User: The target is a transthyretin/hydroxyisourate hydrolase domain-containing protein from Pseudomonadota.

Target sequence: MPIISSHILDSVNGCHAAGIRVACSRLQPSGDREKVTDTQADESGRITITVDTTQDAQGTRYELVFFTREYFSQRPDNDHTKPTSPVNESVVHLDLSSVSERCHVPMMISPHSYSLWWSGGNH

Starting minibinder: SEVEEKIYKVLEELKKIVSPERYKKLMEIVEEYIGQGEEGEKFILEFLKPVLKYNKEKLEKKLLNN

Expert: Every structure and outcome here is computed, so the verdicts reflect predicted interfaces and not measured affinities.

User: Round 1 is F43->M. The binder's F43, on helix 3, rests against the target's L9, P106, M107, M108 and W117. What happens?

Expert: Computed binding goes down. Methionine keeps P106, M108 and W117 but loses L9 and M107. A broad, rigid ring probably covers this hydrophobic patch better than a thin, flexible chain. The starting design remains the current lead.

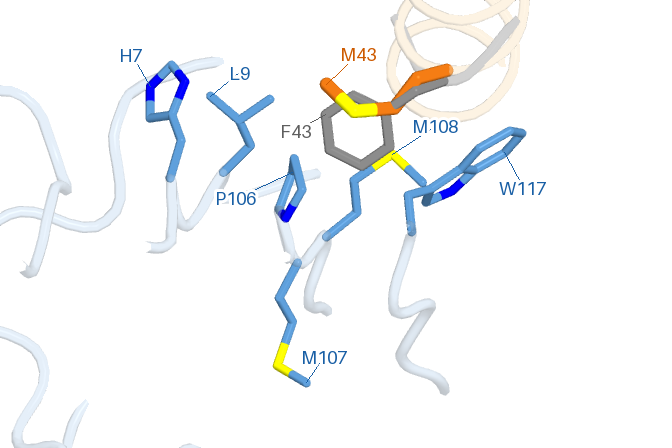
F43->M near the target's L9, P106, M107, M108 and W117, with the old side chain gray, the new one orange and target residues blue. Throughout, dashed lines are the polar contacts of just the one model drawn; the text follows the consensus of the predictions, so the two can differ.

User: Round 2 is F47->Y, one turn further along. F47 lies against the target's L9, D10, S11, G14 and M108.

Expert: This is a predicted gain, and it becomes the current lead. The ring keeps its neighbors and adds hydrogen bonds to the target's backbone at D10 and C15, although the binder's V51 loses its backbone bond to the target's S11. The hydroxyl plausibly helps in this particular design by reaching polar atoms beside the ring.

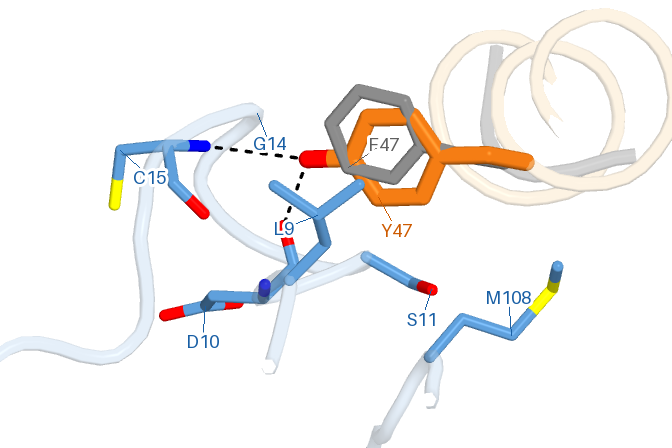
F47->Y among the target's L9, D10, S11, G14, C15 and M108.

User: In round 3, what about R22->K? R22, on helix 2, leans on the target's N13 and hydrogen-bonds to its backbone.

Expert: Computed binding holds steady, so R22 stays. Lysine gives up the packing but keeps the hydrogen bond, which suggests that either long, positive side chain can serve.

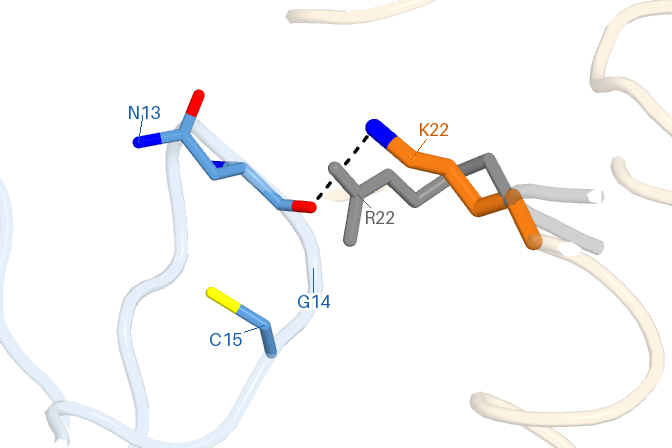
R22->K beside the target's N13, G14 and C15.

User: Round 4 tries E46->Q, where the helix 3 glutamate touches the target's W117.

Expert: The result is a predicted loss, and the change is dropped. The neutral glutamine touches the target's M108 instead, while the binder's Y33 picks up the target's L9 and W117. These contacts don't explain the decline.

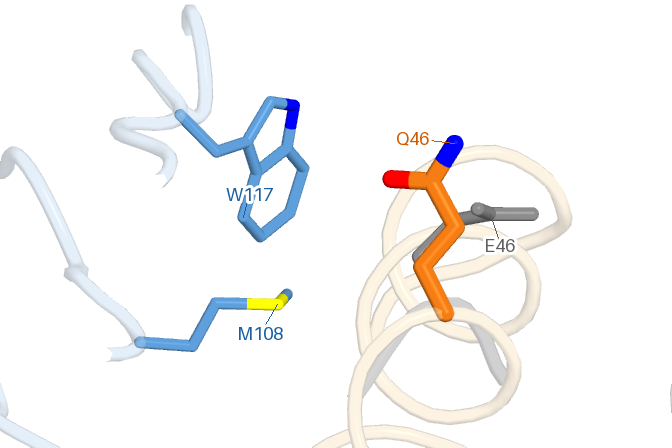
E46->Q near the target's M108 and W117.

User: Round 5 is L26->K + K42->Q. L26, on helix 2, sits against the target's G14, and K42, on helix 3, grazes the target's W117.

Expert: Computed binding goes down sharply, and the binder can no longer be placed reliably. Putting a charge where leucine covers the target's glycine could be costly, but either change might be responsible. Neither is kept.

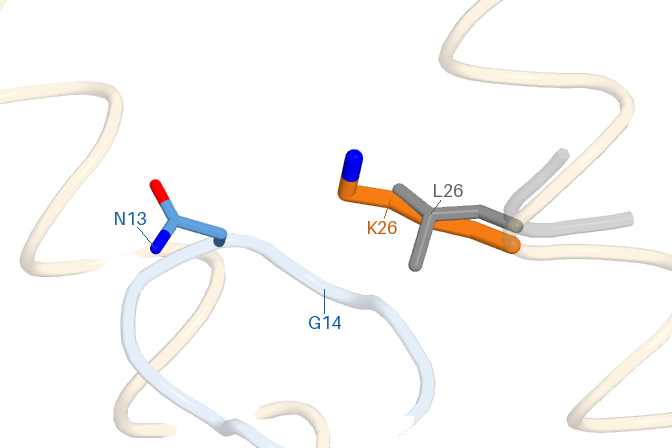
L26->K beside the target's N13 and G14.

User: Round 6 pairs E32->F + Y47->I. E32, on helix 2, forms a salt bridge with the target's R46. Y47 nestles among the target's L9, D10, S11, G14 and M108, bonding to the backbone of D10 and C15.

Expert: The pair brings a large predicted loss, with no trustworthy bound arrangement, and is discarded. Phenylalanine cannot form a salt bridge, and isoleucine lacks tyrosine's reach and flat face. Both may contribute, but this round cannot separate them.

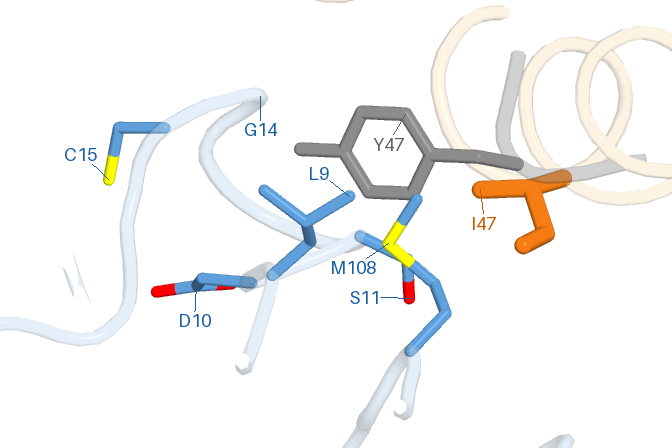
Y47->I among the target's L9, D10, S11, G14, C15 and M108.

User: How does Y54->L fare in round 7? In the current lead, this helix 3 tyrosine contacts the target's S11, V12, S110 and H112, with a hydrogen bond to S110.

Expert: Computed binding goes down steeply, and the binder's placement becomes uncertain. Leucine is shorter and has no hydroxyl, so it probably cannot span these target residues or satisfy their polar groups. Y54 stays, and since it changes alone here, the evidence for its importance is direct.

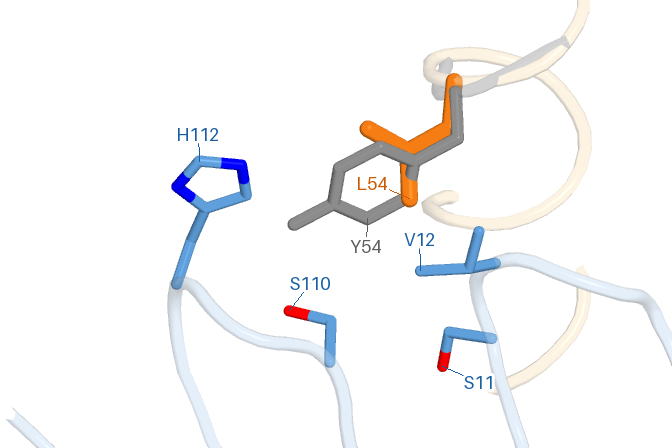
Y54->L near the target's S11, V12, S110 and H112.

User: Round 8 is N55->Q. The asparagine, next along helix 3, only brushes the target's V12.

Expert: Computed binding goes up, and Q55 joins the current lead. It hydrogen-bonds to the backbone of V12, while the binder's R22 gains a bond to the target's G14 backbone. The extra methylene may ease the amide's reach in this design, though other contacts shift too.

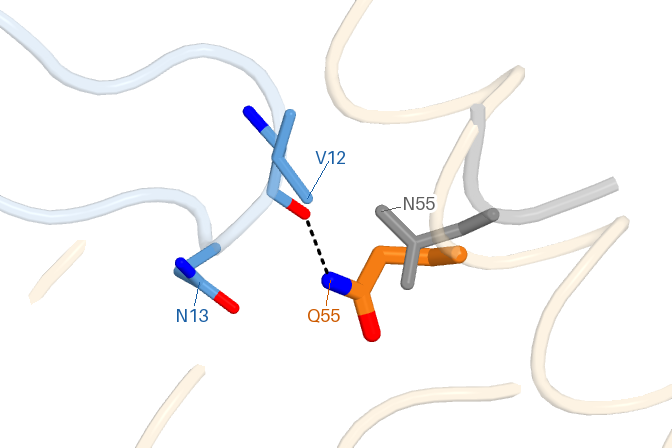
N55->Q beside the target's V12 and N13.

User: Round 9 combines E38->P + K58->R, both on helix 3. E38 has no lasting partner. K58 hydrogen-bonds to the target's N13 and V12 backbone, and forms a salt bridge with the target's D77.

Expert: Together they give a predicted gain and are carried forward. R58 keeps N13 and D77 but loses the V12 bond, and P38 has no stable target contact. Proline might steady the start of the helix, but the contacts offer no clear explanation, and neither change can claim the credit.

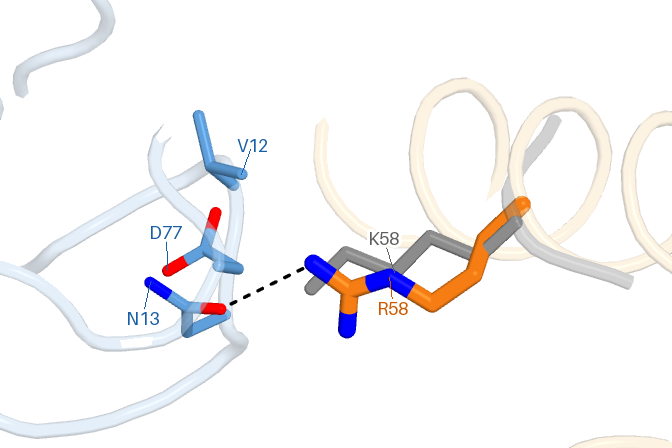
K58->R near the target's V12, N13 and D77.

User: Round 10 is E41->M + Y47->F + Q55->N + R58->K, all on helix 3. E41 has no regular partner. On the target, Y47 fills its site around L9 and bonds to the D10 and C15 backbone, Q55 bonds to the V12 backbone, and R58 engages N13 and D77.

Expert: Computed binding is about level, so the current lead stands. M41 finds no partner, F47 keeps the packing without the hydrogen bonds, and N55 and K58 preserve their predecessors' interactions. The binder's K61 also forms a salt bridge with the target's D79. Undoing earlier changes costs nothing evident, so their benefits may depend on context or be offset here.

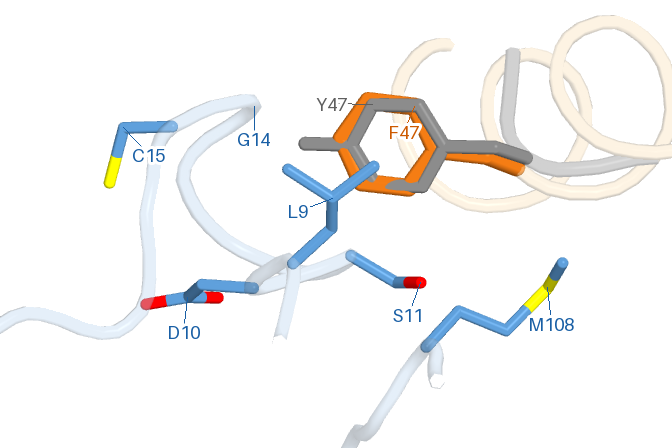
Y47->F among the target's L9, D10, S11, G14, C15 and M108.

User: Round 11 tests L26->Y alone, at the leucine covering the target's G14.

Expert: There is a large predicted loss, and L26 stays. Tyrosine still touches G14 and even bonds to its backbone, but the binder's Y33, E39 and K42 lose packing with the target's H7, S119 and W117, respectively, as other contacts form. The bulkier ring probably shifts how the helices sit, a cost the added hydrogen bond cannot repay.

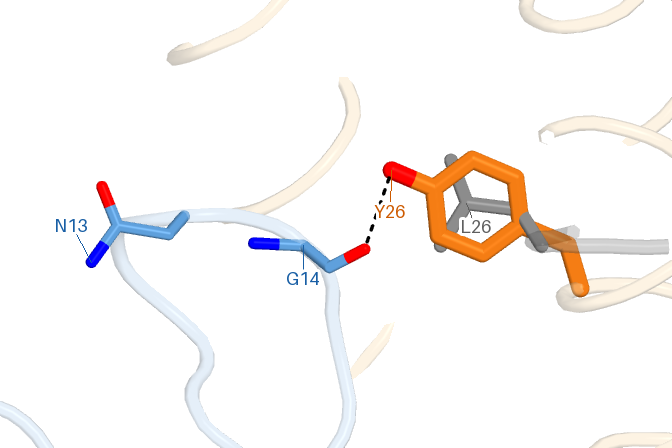
L26->Y beside the target's N13 and G14.

User: Round 12 is Q36->M, at a helix 2 position with no consistent target contact.

Expert: Computed binding goes down, so the change is set aside. Methionine reaches the target's H123, while the binder's E39 loses the target's S119. H123 ends the target chain and may be too mobile to offer much, but the cause is unclear.

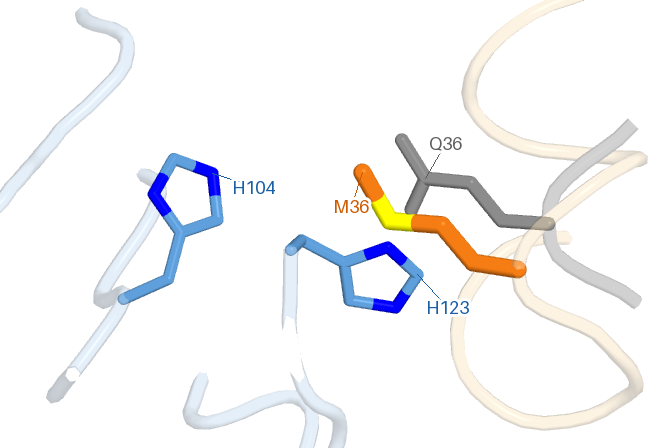
Q36->M near the target's H104 and H123.

User: Round 13 is Q36->M + E39->G + E46->Q + P50->E. Q36 has no firm partner, while E39, E46 and P50 touch the target's S119, W117 and S11, respectively.

Expert: The combination yields a predicted gain and becomes the current lead. M36 now lies against the target's W117, and Q46 touches the target's M108 and hydrogen-bonds to S115. G39 and E50 make only glancing contacts, while the binder's Y33 gains the target's L9 and W117.

Q36->M and E46->Q each give a predicted loss alone, so context matters. Removing the side chain at 39 may make room around W117, and replacing proline may relax helix 3, but no single change can be credited.

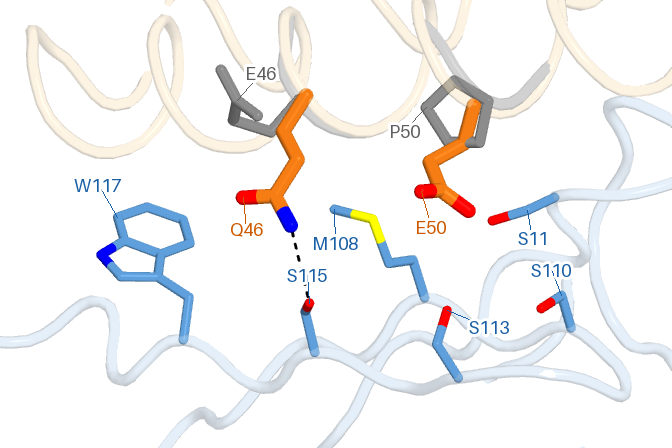
E46->Q + P50->E near the target's S11, M108, S110, S113, S115 and W117.

User: Round 14 returns to R22->K. R22 now touches the target's G14 and bonds to the backbone of both N13 and G14.

Expert: Computed binding is essentially unchanged, and R22 is retained. Lysine keeps only the N13 bond, suggesting that arginine's extra hold on G14 adds little.

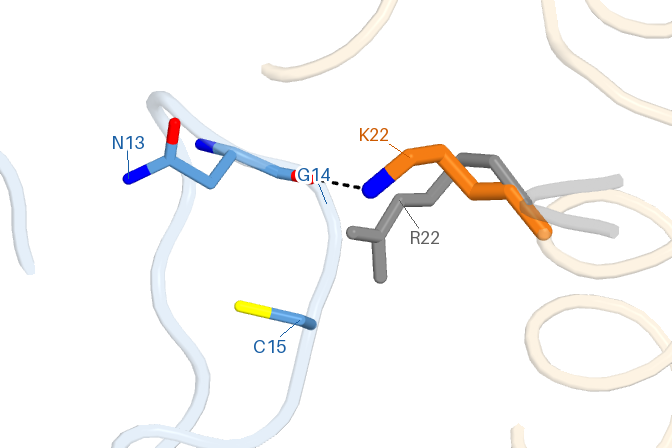
R22->K beside the target's N13, G14 and C15.

User: Round 15 is E50->S + Q55->M. E50 skims the target's S11, M108 and S113, and Q55 bonds to the target's V12 backbone.

Expert: There is no clear predicted gain or loss, so the current lead stays. S50 just grazes S11, and M55 trades the hydrogen bond for packing against the target's N13. Both positions seem tolerant, unless the effects cancel.

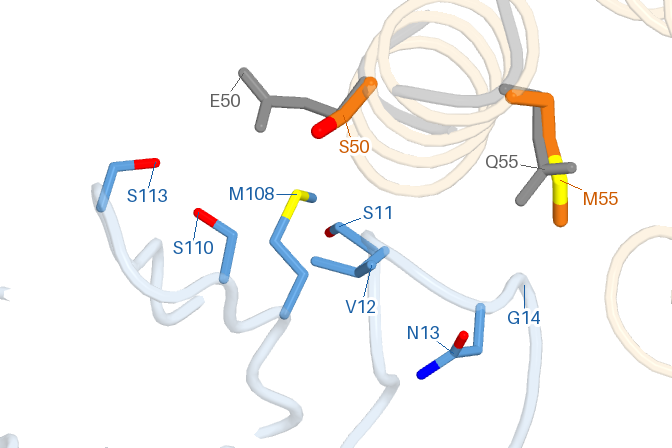
E50->S + Q55->M near the target's S11, V12, N13, G14, M108, S110 and S113.

User: Round 16 tries P38->S + G40->V, early in helix 3. P38 lightly touches the target's N122 and H123, and G40 brushes its W117.

Expert: This comes out as a predicted loss, and neither change is kept. S38 has no lasting contact, and V40 grazes the target's S119. The binder's Y33 loses packing with the target's L9, P106 and W117, though some contacts appear elsewhere. Added bulk or lost rigidity may reshape the turn between the helices and displace Y33.

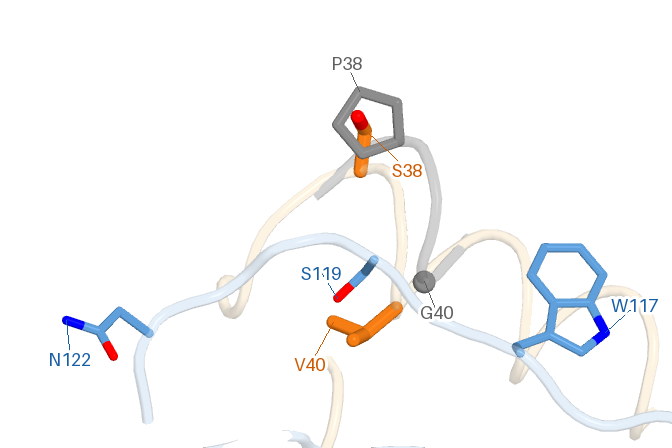
P38->S + G40->V near the target's W117, S119 and N122.

User: Round 17 isolates Y47->F. The tyrosine still lies among the target's L9, D10, S11, G14 and M108, bonded to the D10 and C15 backbone.

Expert: Computed binding stays about the same, and Y47 remains. Phenylalanine keeps all the packing without those hydrogen bonds. The ring thus appears to do most of the work, with the hydroxyl that helps in round 2 dispensable in this background.

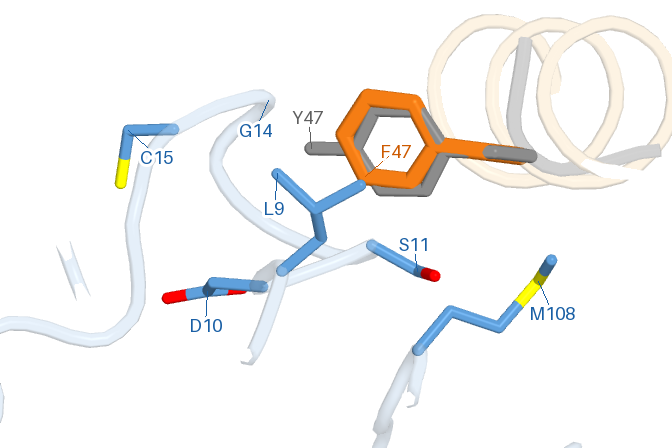
Y47->F among the target's L9, D10, S11, G14, C15 and M108.

User: Round 18 is R58->K by itself. R58 has its hydrogen bond to the target's N13 and its salt bridge with D77.

Expert: The change leaves computed binding level, so R58 stays. Lysine reproduces both interactions, suggesting that either positive group suits the aspartate. That hints that P38 matters more in round 9, although the background has changed since.

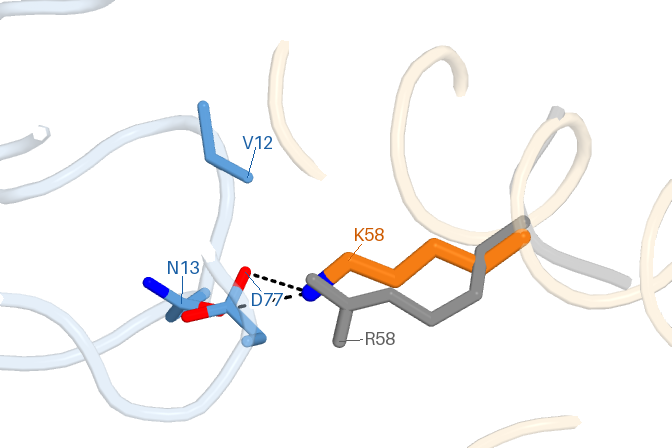
R58->K near the target's V12, N13 and D77.

User: Round 19 revisits F43->M. The ring now contacts the target's P106, M107, M108 and W117.

Expert: Once more there is a predicted loss, and F43 stays. Methionine loses M108, and the binder's Y33 and M36 both lose the target's W117. The ring probably supports neighboring side chains as well as covering the patch itself.

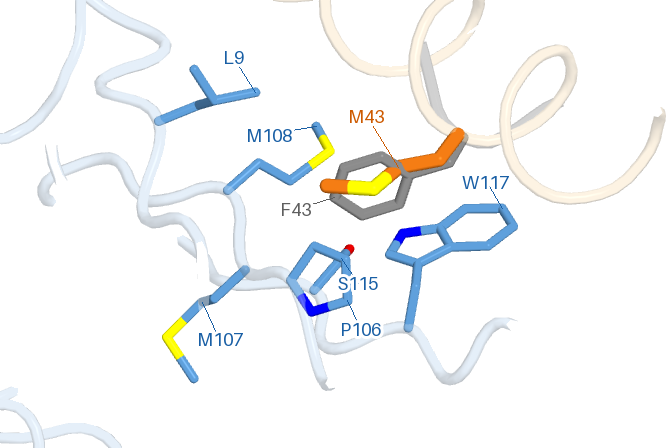
F43->M near the target's L9, P106, M107, M108, S115 and W117.

User: Which design comes out best overall?

Expert: The lead from round 13, with a large predicted gain over the start and a confidently modelled interface. It carries Q36->M + E38->P + E39->G + E46->Q + F47->Y + P50->E + N55->Q + K58->R.

Final sequence: SEVEEKIYKVLEELKKIVSPERYKKLMEIVEEYIGMGPGGEKFILQYLKEVLKYQKERLEKKLLNN

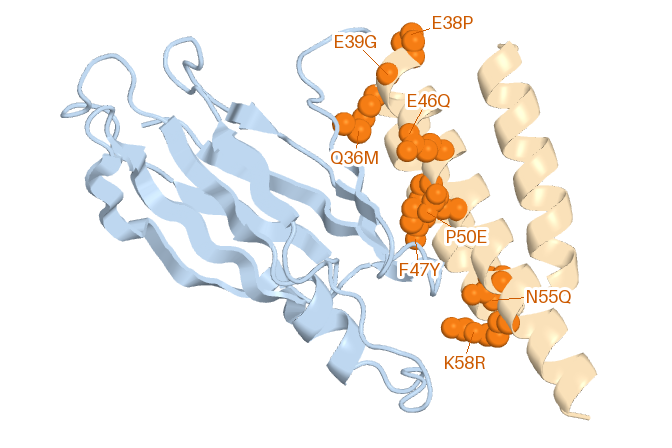
The whole final complex, with the target pale blue, the binder pale orange and side chains that differ from the start as orange spheres.

User: What does this target want from a binder?

Expert: The predictions favor aromatic side chains along helix 3. Binder position 43 prefers phenylalanine over the target's P106, M107, M108 and W117. Position 47 takes tyrosine or phenylalanine beside the target's L9 and G14, and position 54 prefers tyrosine reaching the target's S11, V12, S110 and H112. On helix 2, they favor leucine at 26 against the target's G14. The binder's I29, Y33 and E32 add packing and polar contacts, including the salt bridge to the target's R46, but none is tested alone.

The edges are more forgiving. Arginine or lysine suits binder position 22, by the target's N13 backbone, and position 58, by its D77, while 50 and 55 appear to accept several side chains. The binder's M36, G39, Q46 and E50 are favored as a set, with P38 and G40 kept nearby.

The predictions argue against methionine at 43, leucine at 54 and a bulky ring at 26. Lysine at 26, isoleucine at 47 and removing the acid at 32 are also suspect, though each is seen only alongside another change.